# Engineering a nanobody against an endoribonuclease L-PSP family protein

The target was an endoribonuclease L-PSP family protein.

Target sequence: MTNEHPYPPAFRSGDLVSVSGRLGVTETGALLPGGFDAECPQAFANLDAALRSVGATRADVVKVVVYLTDIADRDGLNRVYEEFFAEPRPARTCVGVASLPYGGVVEVEALARVRDV

Starting nanobody, numbered sequentially rather than by an antibody scheme: EVQLVESGGGLVQPGGSLTLSCAASGFTSSIFYMAWYRQAPGKKRELVAGIFLGGGAYYMDSVKGRFTISRDNAKNSVYLQMNSLRAEDTAVYYCAATARSSRNPGYYSVYWGQGTLVTVSS

Predicted structure:
């Protein structure tokens, strides 16, 4: 698969980091088999990779937006979310959508602020 | 050279137990998520159980209460304790590891083992 997207995985402007929507795909662009239970952890792994590529970590995240093709998957999302983010957790919006790229069932984007240690 | 090597598969009677092991080598960073998938003949590969670096674990509904996933982060190993095995658990079981891709920095890659066969037969 060619990686010819017109946008980066993450964009950093000073302290502000915006992470493009992450899907449950591998580096080849293929969805992980297994539906939501496989795609959701992978989407959050890809979120982590995008953050790290611009010098941010999951601890820097202040806002998350999650898109689900089936809102009933929200409980499964909560399980992954709680493992991914330590307390205090970022603000979150979760919405149901008609479809996602590649036929995926979950997509996650984030906003982060990187500060001095 | 990243490698995942499964072991512990075999033939077992219904109600029996097996422990699958997977040793990961060649990774230069922490492995974010390790998982066991399975694939029976004519079926698509399905996630059986997974475990985060921090120890949070997930199970498919049909194995919950019967299977236990664990990992040893110092050894980069993941284990699947399978109890109360049923004929429907017969499959090739694959170890998978999710870790940062060196080729595509905005993604994690999934690395797969060759699989180990579990046969539950009466």
């Amino acid at each position: 698969m060619t990686n010819e997207h017109p946008y980066p995985p993450a964009f950093r402007s000073g302290d502000l980091v915006s992470v493009s929507g992450r899907l449950g795909v591998t580096e080849t662009g293929a969805l992980l088999p297994g539906g939501f239970d496989a795609e959701c952890p992978q989407a959050f792994a890809n979120l982590d990779a995008a953050l790290r590529s611009v010098g941010a970590t999951r601890a820097d995240v202040v806002k998350v937006v999650v898109y689900l093709t089936d809102i009933a998957d929200r409980d499964g999302l909560n399980r992954v979310y709680e493992e991914f983010f330590a307390e205090p957790r970022p603000a979150r919006t979760c919405v149901g959508v008609a479809s996602l790229p590649y036929g995926g069932v979950v997509e996650v984007e984030a906003l982060a602020r990187v500060r001095d240690v | 050279e990243v490698q995942l090597v499964e072991s512990g598969g075999g033939l077992v009677q219904p109600g029996g137990s097996l422990t699958l092991s997977c040793a990961a080598s060649g990774f230069t960073s922490s492995i974010f998520y390790m998982a066991w998938y399975r694939q029976a003949p004519g079926k698509k590969r399905e996630l059986v159980a997974g475990i985060f670096l921090g120890g949070g674990a997930y199970y498919m509904d049909s194995v919950k209460g019967r299977f236990t996933i664990s990992r040893d982060n110092a050894k980069n190993s993941v284990y699947l304790q399978m109890n109360s095995l049923r004929a429907e658990d017969t499959a090739v079981y694959y170890c998978a590891a999710t870790a940062r891709s060196s080729r595509n920095p905005g993604y994690y890659s999934v690395y797969w083992g060759q699989g180990t066969l579990v046969t539950v037969s009466s």

All structures and binding effects here were predicted by a model, and experiments might show otherwise.

## CDR1, CDR2 and the flanks of CDR3

Trial 1 changed the binder's L to G at position 53 and T to V at position 98, and came out ahead in the prediction. Position 53, in CDR2, had no lasting contact with the target before or after. In CDR3, V98 only grazed target Q42 and A45, as threonine had. The contacts therefore did not explain the gain, and neither change could be credited alone. Both entered the parent sequence, the best design so far and the basis for the next trial.

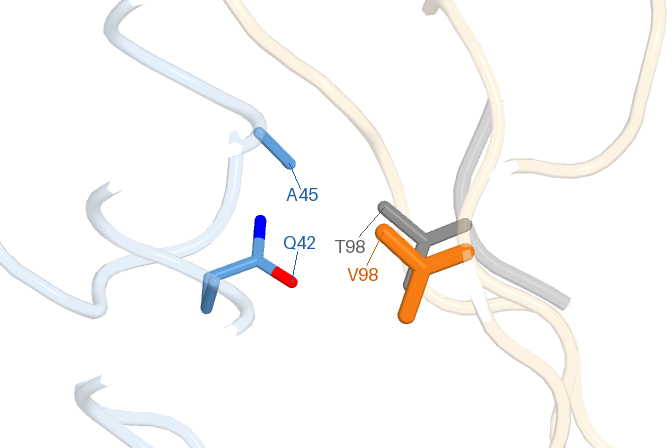
T to V at binder position 98, with the old side chain gray, the new one orange, and target Q42 and A45 blue. Throughout, dashed lines are the polar contacts of just the one model drawn; the description keeps to bonds found in a majority of the models.

Trial 2 changed G to Y at position 56 in CDR2 and finished about level with the parent sequence in the prediction. Glycine had scarcely reached target E83, whereas tyrosine lay against both R79 and E83 on a target helix. The added contact brought no clear benefit, so G56 stayed.

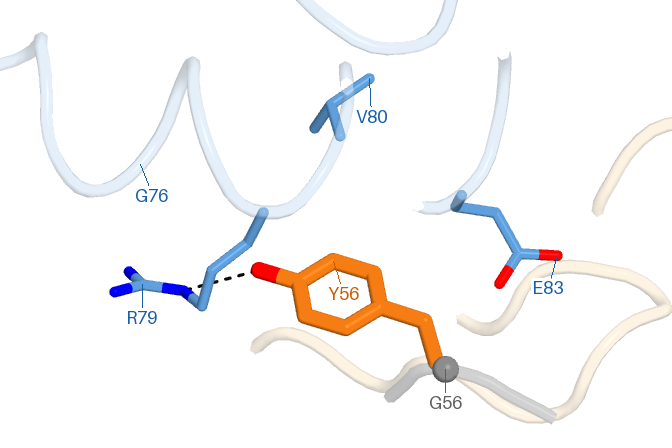
G to Y at binder position 56, beside target G76, R79, V80 and E83.

Trial 3, F to Y at position 32 in CDR1, was expected to give a weaker binder. F32 had rested on the nonpolar target residues A45 and F84, but the variant could not be placed on the target with confidence. Tyrosine adds only a hydroxyl, which may have been costly to bury against that surface. F32 was retained.

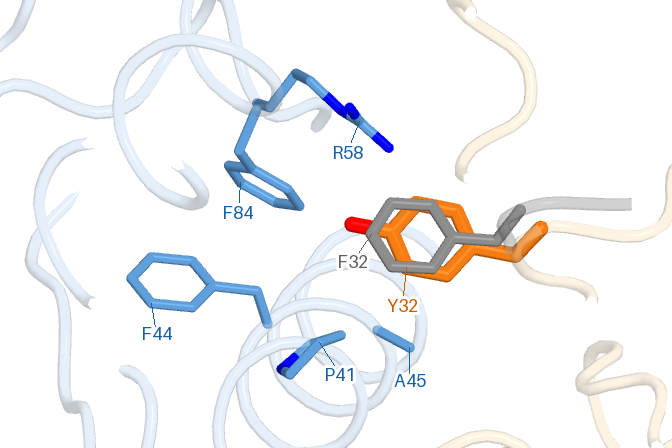
F to Y at binder position 32, with target P41, F44, A45, R58 and F84.

Trial 4 combined Y to W at position 33 with S to T at position 109, and the pair came out ahead in the prediction. In CDR1, Y33 had packed against target P41, while W33 also covered L32 and A38. In CDR3, T109 traded serine's hydrogen bond to target E27 for packing, and binder N104 gained a hydrogen bond to that glutamate. The broader indole ring plausibly suited its nonpolar patch, although its contribution was not isolated. Both changes were carried forward.

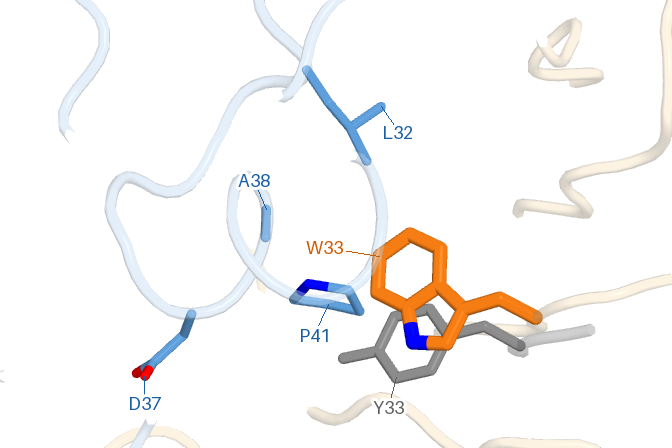
Y to W at binder position 33, with target L32, D37, A38 and P41.

## The CDR3 loop and the framework beside CDR2

In trial 5, P to D at position 105 in CDR3 was expected to make a stronger binder. Proline had made no consistent contact, and aspartate only brushed target P9 and E27. Around it, binder N104 gained packing against target S53, and binder Y107 against target T26. Meanwhile, target E27 lost its hydrogen bonds from binder S101 and N104 and its packing with T109. Removing proline's backbone constraint may have let the loop settle differently. D105 joined the parent sequence.

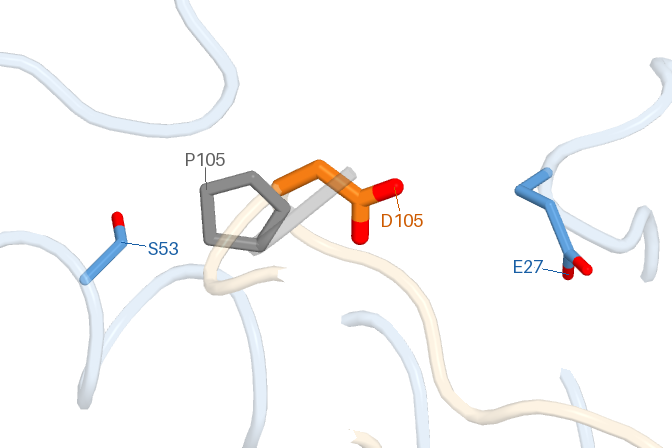
P to D at binder position 105, near target E27 and S53.

Trial 6 changed Y to F at position 108 in CDR3 and fell far behind in the prediction. Y108 had made backbone hydrogen bonds with target Q42 and N46, packed against A45, D48 and A49, and formed another hydrogen bond to D48. Phenylalanine kept only the two alanine contacts. Binder Y58, N104 and G106 also lost interactions with target D37, S53 and R22, respectively. The hydroxyl, a good donor to a carboxylate, probably helped hold the wider interface in register. Y108 remained.

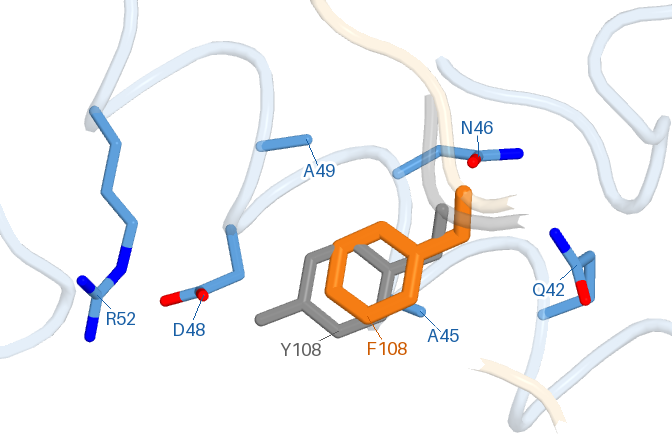
Y to F at binder position 108, with target Q42, A45, N46, D48, A49 and R52.

Trial 7, Y to V at position 58 in CDR2, came out ahead in the prediction. Tyrosine had packed against target D37 and R79 and hydrogen bonded to the D37 backbone. Valine kept only the packing with D37, and binder W112 lost contact with target P33. These losses offered no explanation for the gain, though valine's general preference for β-strands might have helped. V58 was adopted.

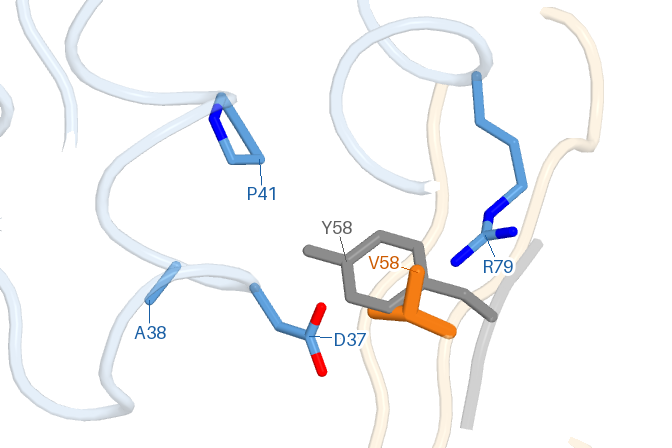
Y to V at binder position 58, with target D37, A38, P41 and R79.

## The target helix from D37 to S53

Trial 8 paired W to I at position 33 with Y to F at position 108, and the variant was expected to be a much weaker binder. No reliable pose emerged. In the parent sequence, W33 had covered target L32, A38 and P41, while Y108 had bonded to target Q42, N46 and D48. Since F108 had already been very unfavorable alone, this trial said little about isoleucine itself. Neither change was kept.

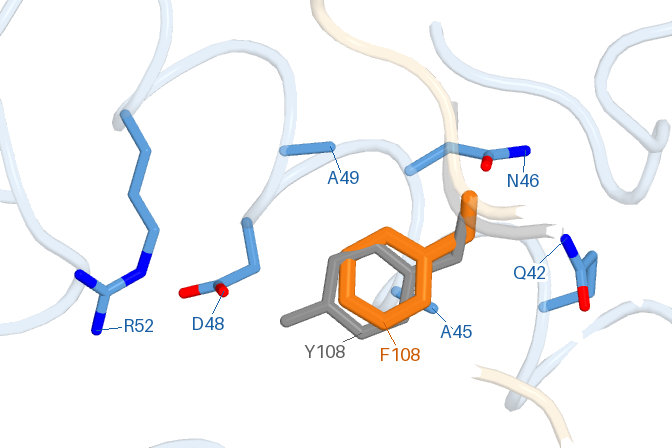
Y to F at binder position 108, alongside target Q42, A45, N46, D48 and A49.

Trial 9 changed F to V at position 32 and W to I at position 33, and came out far behind in the prediction. The two CDR1 rings had together covered target L32, A38, P41, A45 and F84, and without them the model found no convincing placement. The smaller, branched side chains were still hydrophobic but probably could not span that surface. Their separate effects were unresolved, and both were discarded.

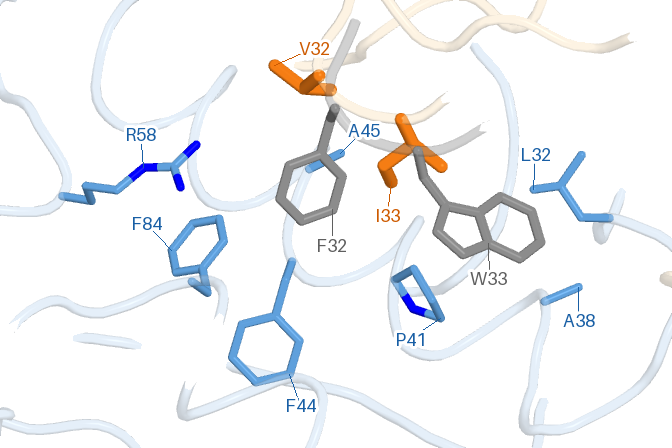
F to V at binder position 32 and W to I at position 33, with target L32, A38, P41, A45 and F84.

## CDR3 and CDR2, from target E27 to E83

With D to S at position 105, trial 10 was expected to yield a weaker binder. Where aspartate had only skimmed target P9 and E27, serine formed a hydrogen bond to E27, but binder R103 lost its packing against that residue. Aspartate had now outperformed both proline and serine, which suggested that it supported a useful CDR3 shape beyond simply replacing proline. D105 stayed.

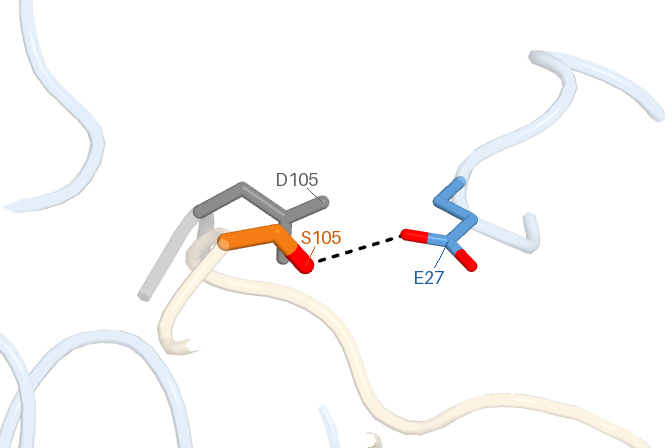
D to S at binder position 105, beside target E27.

Trial 11 repeated G to Y at position 56, and this time the change came out ahead in the prediction. Tyrosine again replaced a marginal contact with packing against target R79 and E83. Now, however, binder Y56 and G55 also gained backbone hydrogen bonds to E83, binder F32 reached target F44, and framework residue L47 reached target G34. Since trial 2, the parent sequence had acquired W33, V58, D105 and T109, and this setting may have let CDR2 seat more closely. Y56 was carried forward.

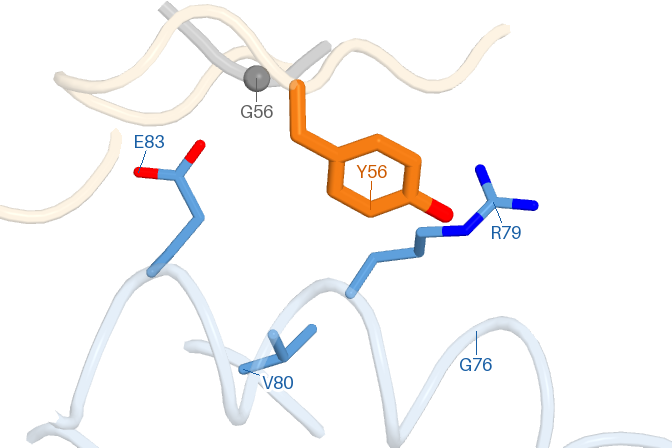
G to Y at binder position 56, with target G76, R79, V80 and E83.

Trial 12, V to Y at position 98 at the base of CDR3, landed far behind in the prediction. Valine had lightly touched target L32, Q42 and A45, whereas tyrosine pressed against L32, P41 and Q42. At the same time, binder W33 lost target L32 and A38, and binder L47 lost target G34. The large ring apparently competed with W33 for the same surface. V98 was retained.

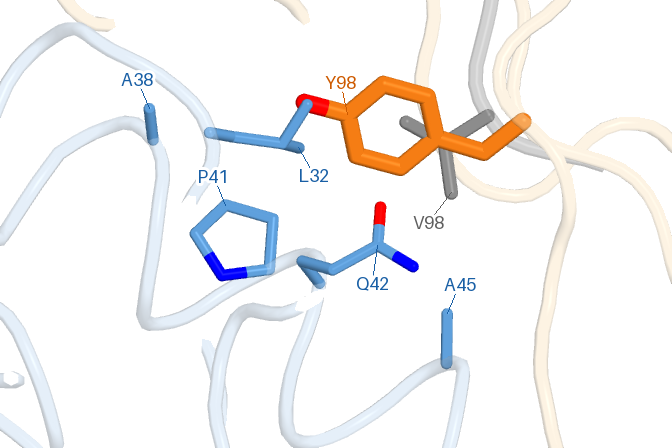
V to Y at binder position 98, with target L32, A38, P41, Q42 and A45.

Trial 13 combined Y to F at position 56 with R to S at position 100, and a weaker binder was expected. F56 preserved tyrosine's contacts with target R79 and E83. In CDR3, serine removed a positive charge close to target R52, but also gave up arginine's packing there. Elsewhere, binder L47 shifted from target G34 to A38 and binder T109 met target E27, while binder W33 lost target L32 and binder G55 lost its bond to target E83. Any relief of charge repulsion seemed insufficient to offset the losses, though neither change could be blamed alone. Both were dropped.

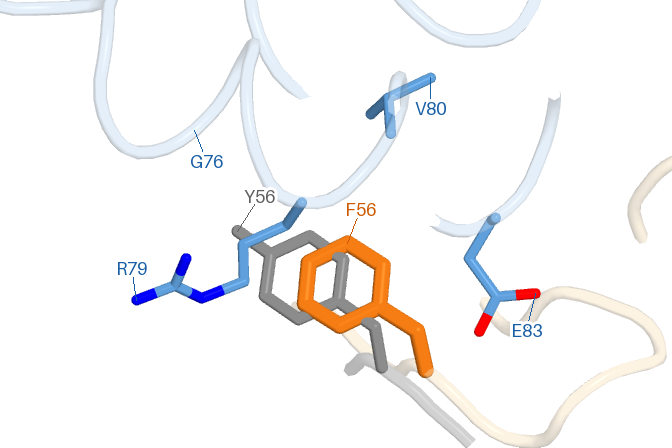
Y to F at binder position 56, with target G76, R79, V80 and E83.

Trial 14 changed F to L at position 52 in CDR2 and left the prediction essentially unchanged. Leucine kept the packing against target V80 and E83 but lost P41. Binder G53 gained a backbone hydrogen bond to target E83, while binder G55 and Y56 lost theirs and Y56 stopped packing against it. The loop seemed able to adjust around leucine, but with no gain, F52 remained.

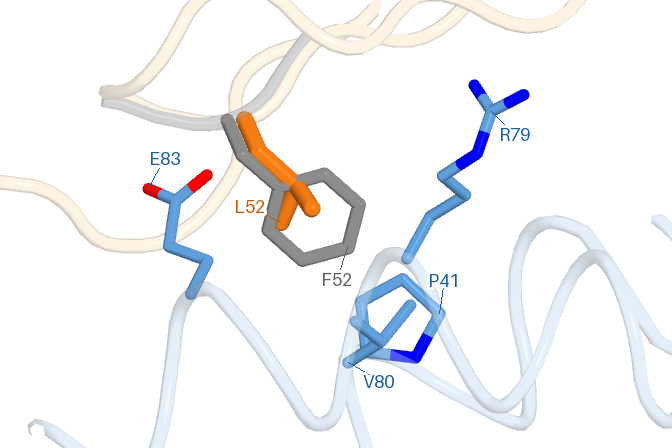
F to L at binder position 52, with target P41, R79, V80 and E83.

## The nonpolar center and the surrounding loops

Trial 15, F to L at position 32, was expected to produce a much weaker binder. Phenylalanine had contacted target P41, F44, A45 and F84, bridging two helices, whereas leucine reached only A45. In CDR3, T109 gained packing against target E27, but binder R103, N104 and Y107 lost theirs with target E27, S53 and T26, respectively. Together with trial 3, this suggested that the site favored a flat, wholly nonpolar ring. F32 was kept.

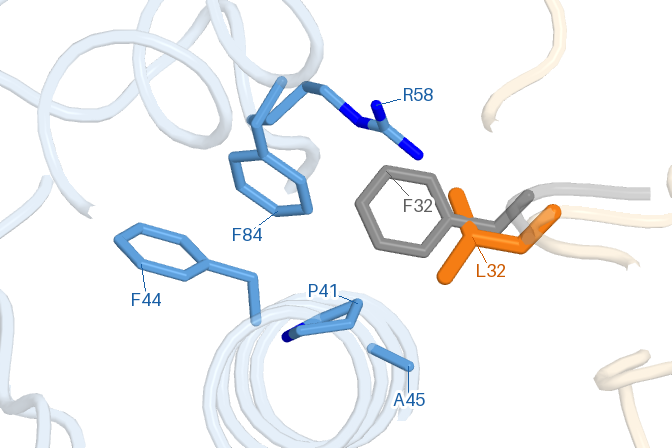
F to L at binder position 32, with target P41, F44, A45, R58 and F84.

In trial 16, N to H at position 104 in CDR3 came out behind in the prediction. Asparagine had rested on target S53, while histidine instead lay against M1, T2 and E27. Binder R103 lost its packing with target E27, and binder G106 lost its backbone hydrogen bond to target R22. The bulkier side chain may have gained its contacts at its neighbors' expense, and N104 stayed.

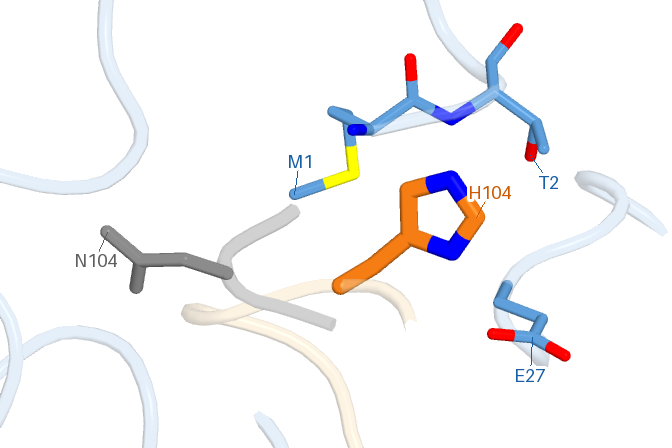
N to H at binder position 104, with the old binder laid onto the new pose beside target M1, T2 and E27.

Trial 17 changed G to L at position 54 in CDR2, and the result was expected to be a weaker binder. Leucine kept glycine's backbone hydrogen bond to target E83 and added packing there, so the contacts did not account for the decline. One possibility was that the turn favored backbone angles more accessible to glycine. G54 was retained.

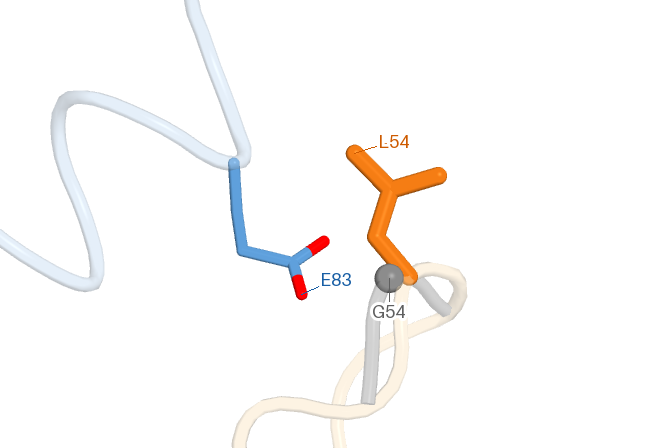
G to L at binder position 54, beside target E83.

Trial 18 made two changes, F to K at position 32 and G to N at position 106, and finished far behind in the prediction. The variant's position on the target was uncertain. Lysine put a charge where F32 had met target P41, F44, A45 and F84, a likely penalty. Asparagine might also have disturbed CDR3 where the G106 backbone had bonded to target R22. The effects could not be separated, and neither change was adopted.

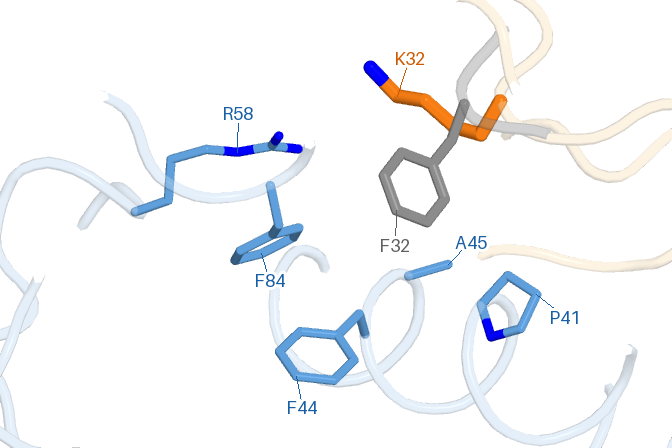
F to K at binder position 32, with target P41, F44, A45, R58 and F84.

Trial 19 paired F to V at position 52 with V to W at position 110, and a much weaker binder was expected. The model gave no dependable complex. F52 had packed against target P41, V80 and E83, and V110, in CDR3, against target T26 and L32. Valine may have been too short for the first site, tryptophan too large for the second, or both. The parent sequence stood.

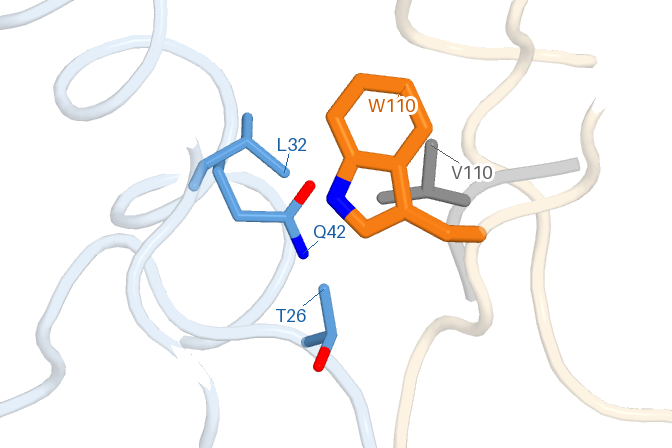
V to W at binder position 110, with target T26, L32 and Q42.

## The whole interface

The best design was the one from trial 11, which came out far ahead of the starting nanobody in the prediction and had a confidently modelled interface. It differed from the start by W33, G53, Y56, V58, V98, D105 and T109.

Final sequence: EVQLVESGGGLVQPGGSLTLSCAASGFTSSIFWMAWYRQAPGKKRELVAGIFGGGYAVYMDSVKGRFTISRDNAKNSVYLQMNSLRAEDTAVYYCAAVARSSRNDGYYTVYWGQGTLVTVSS

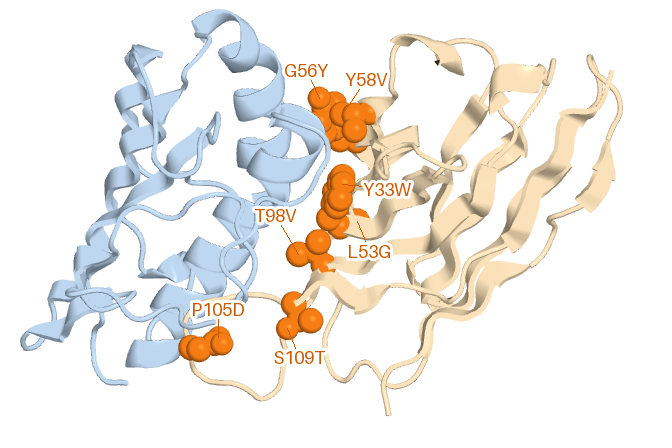
The final complex, with the target pale blue, the binder pale orange, and side chains that differ from the start as orange spheres.

The predictions favored aromatic binder side chains along the target helix from D37 to S53. The clearest preferences were phenylalanine at position 32, against target P41, F44, A45 and F84, and tyrosine at position 108, hydrogen bonded to target D48. Tryptophan at position 33 extended the nonpolar contact, although it was never tested alone.

In CDR2, the predictions favored backbone hydrogen bonds to target E83, with glycine at position 54, valine at 58, phenylalanine or leucine at 52 and, in the later parent sequence, tyrosine at 56. In CDR3, they favored a compact residue at 98, asparagine at 104 and aspartate at 105. That loop also held a salt bridge from R103 to target E27 and laid binder Y107 and V110 against the target loop from V25 to L32, while framework Y37 and L47 met target P33, G34 and D37.

The changes to avoid, according to the predictions, were a smaller or more polar residue at binder position 32, loss of the hydroxyl at 108, and extra bulk at 54, 98 or 104, even when that bulk added contacts of its own.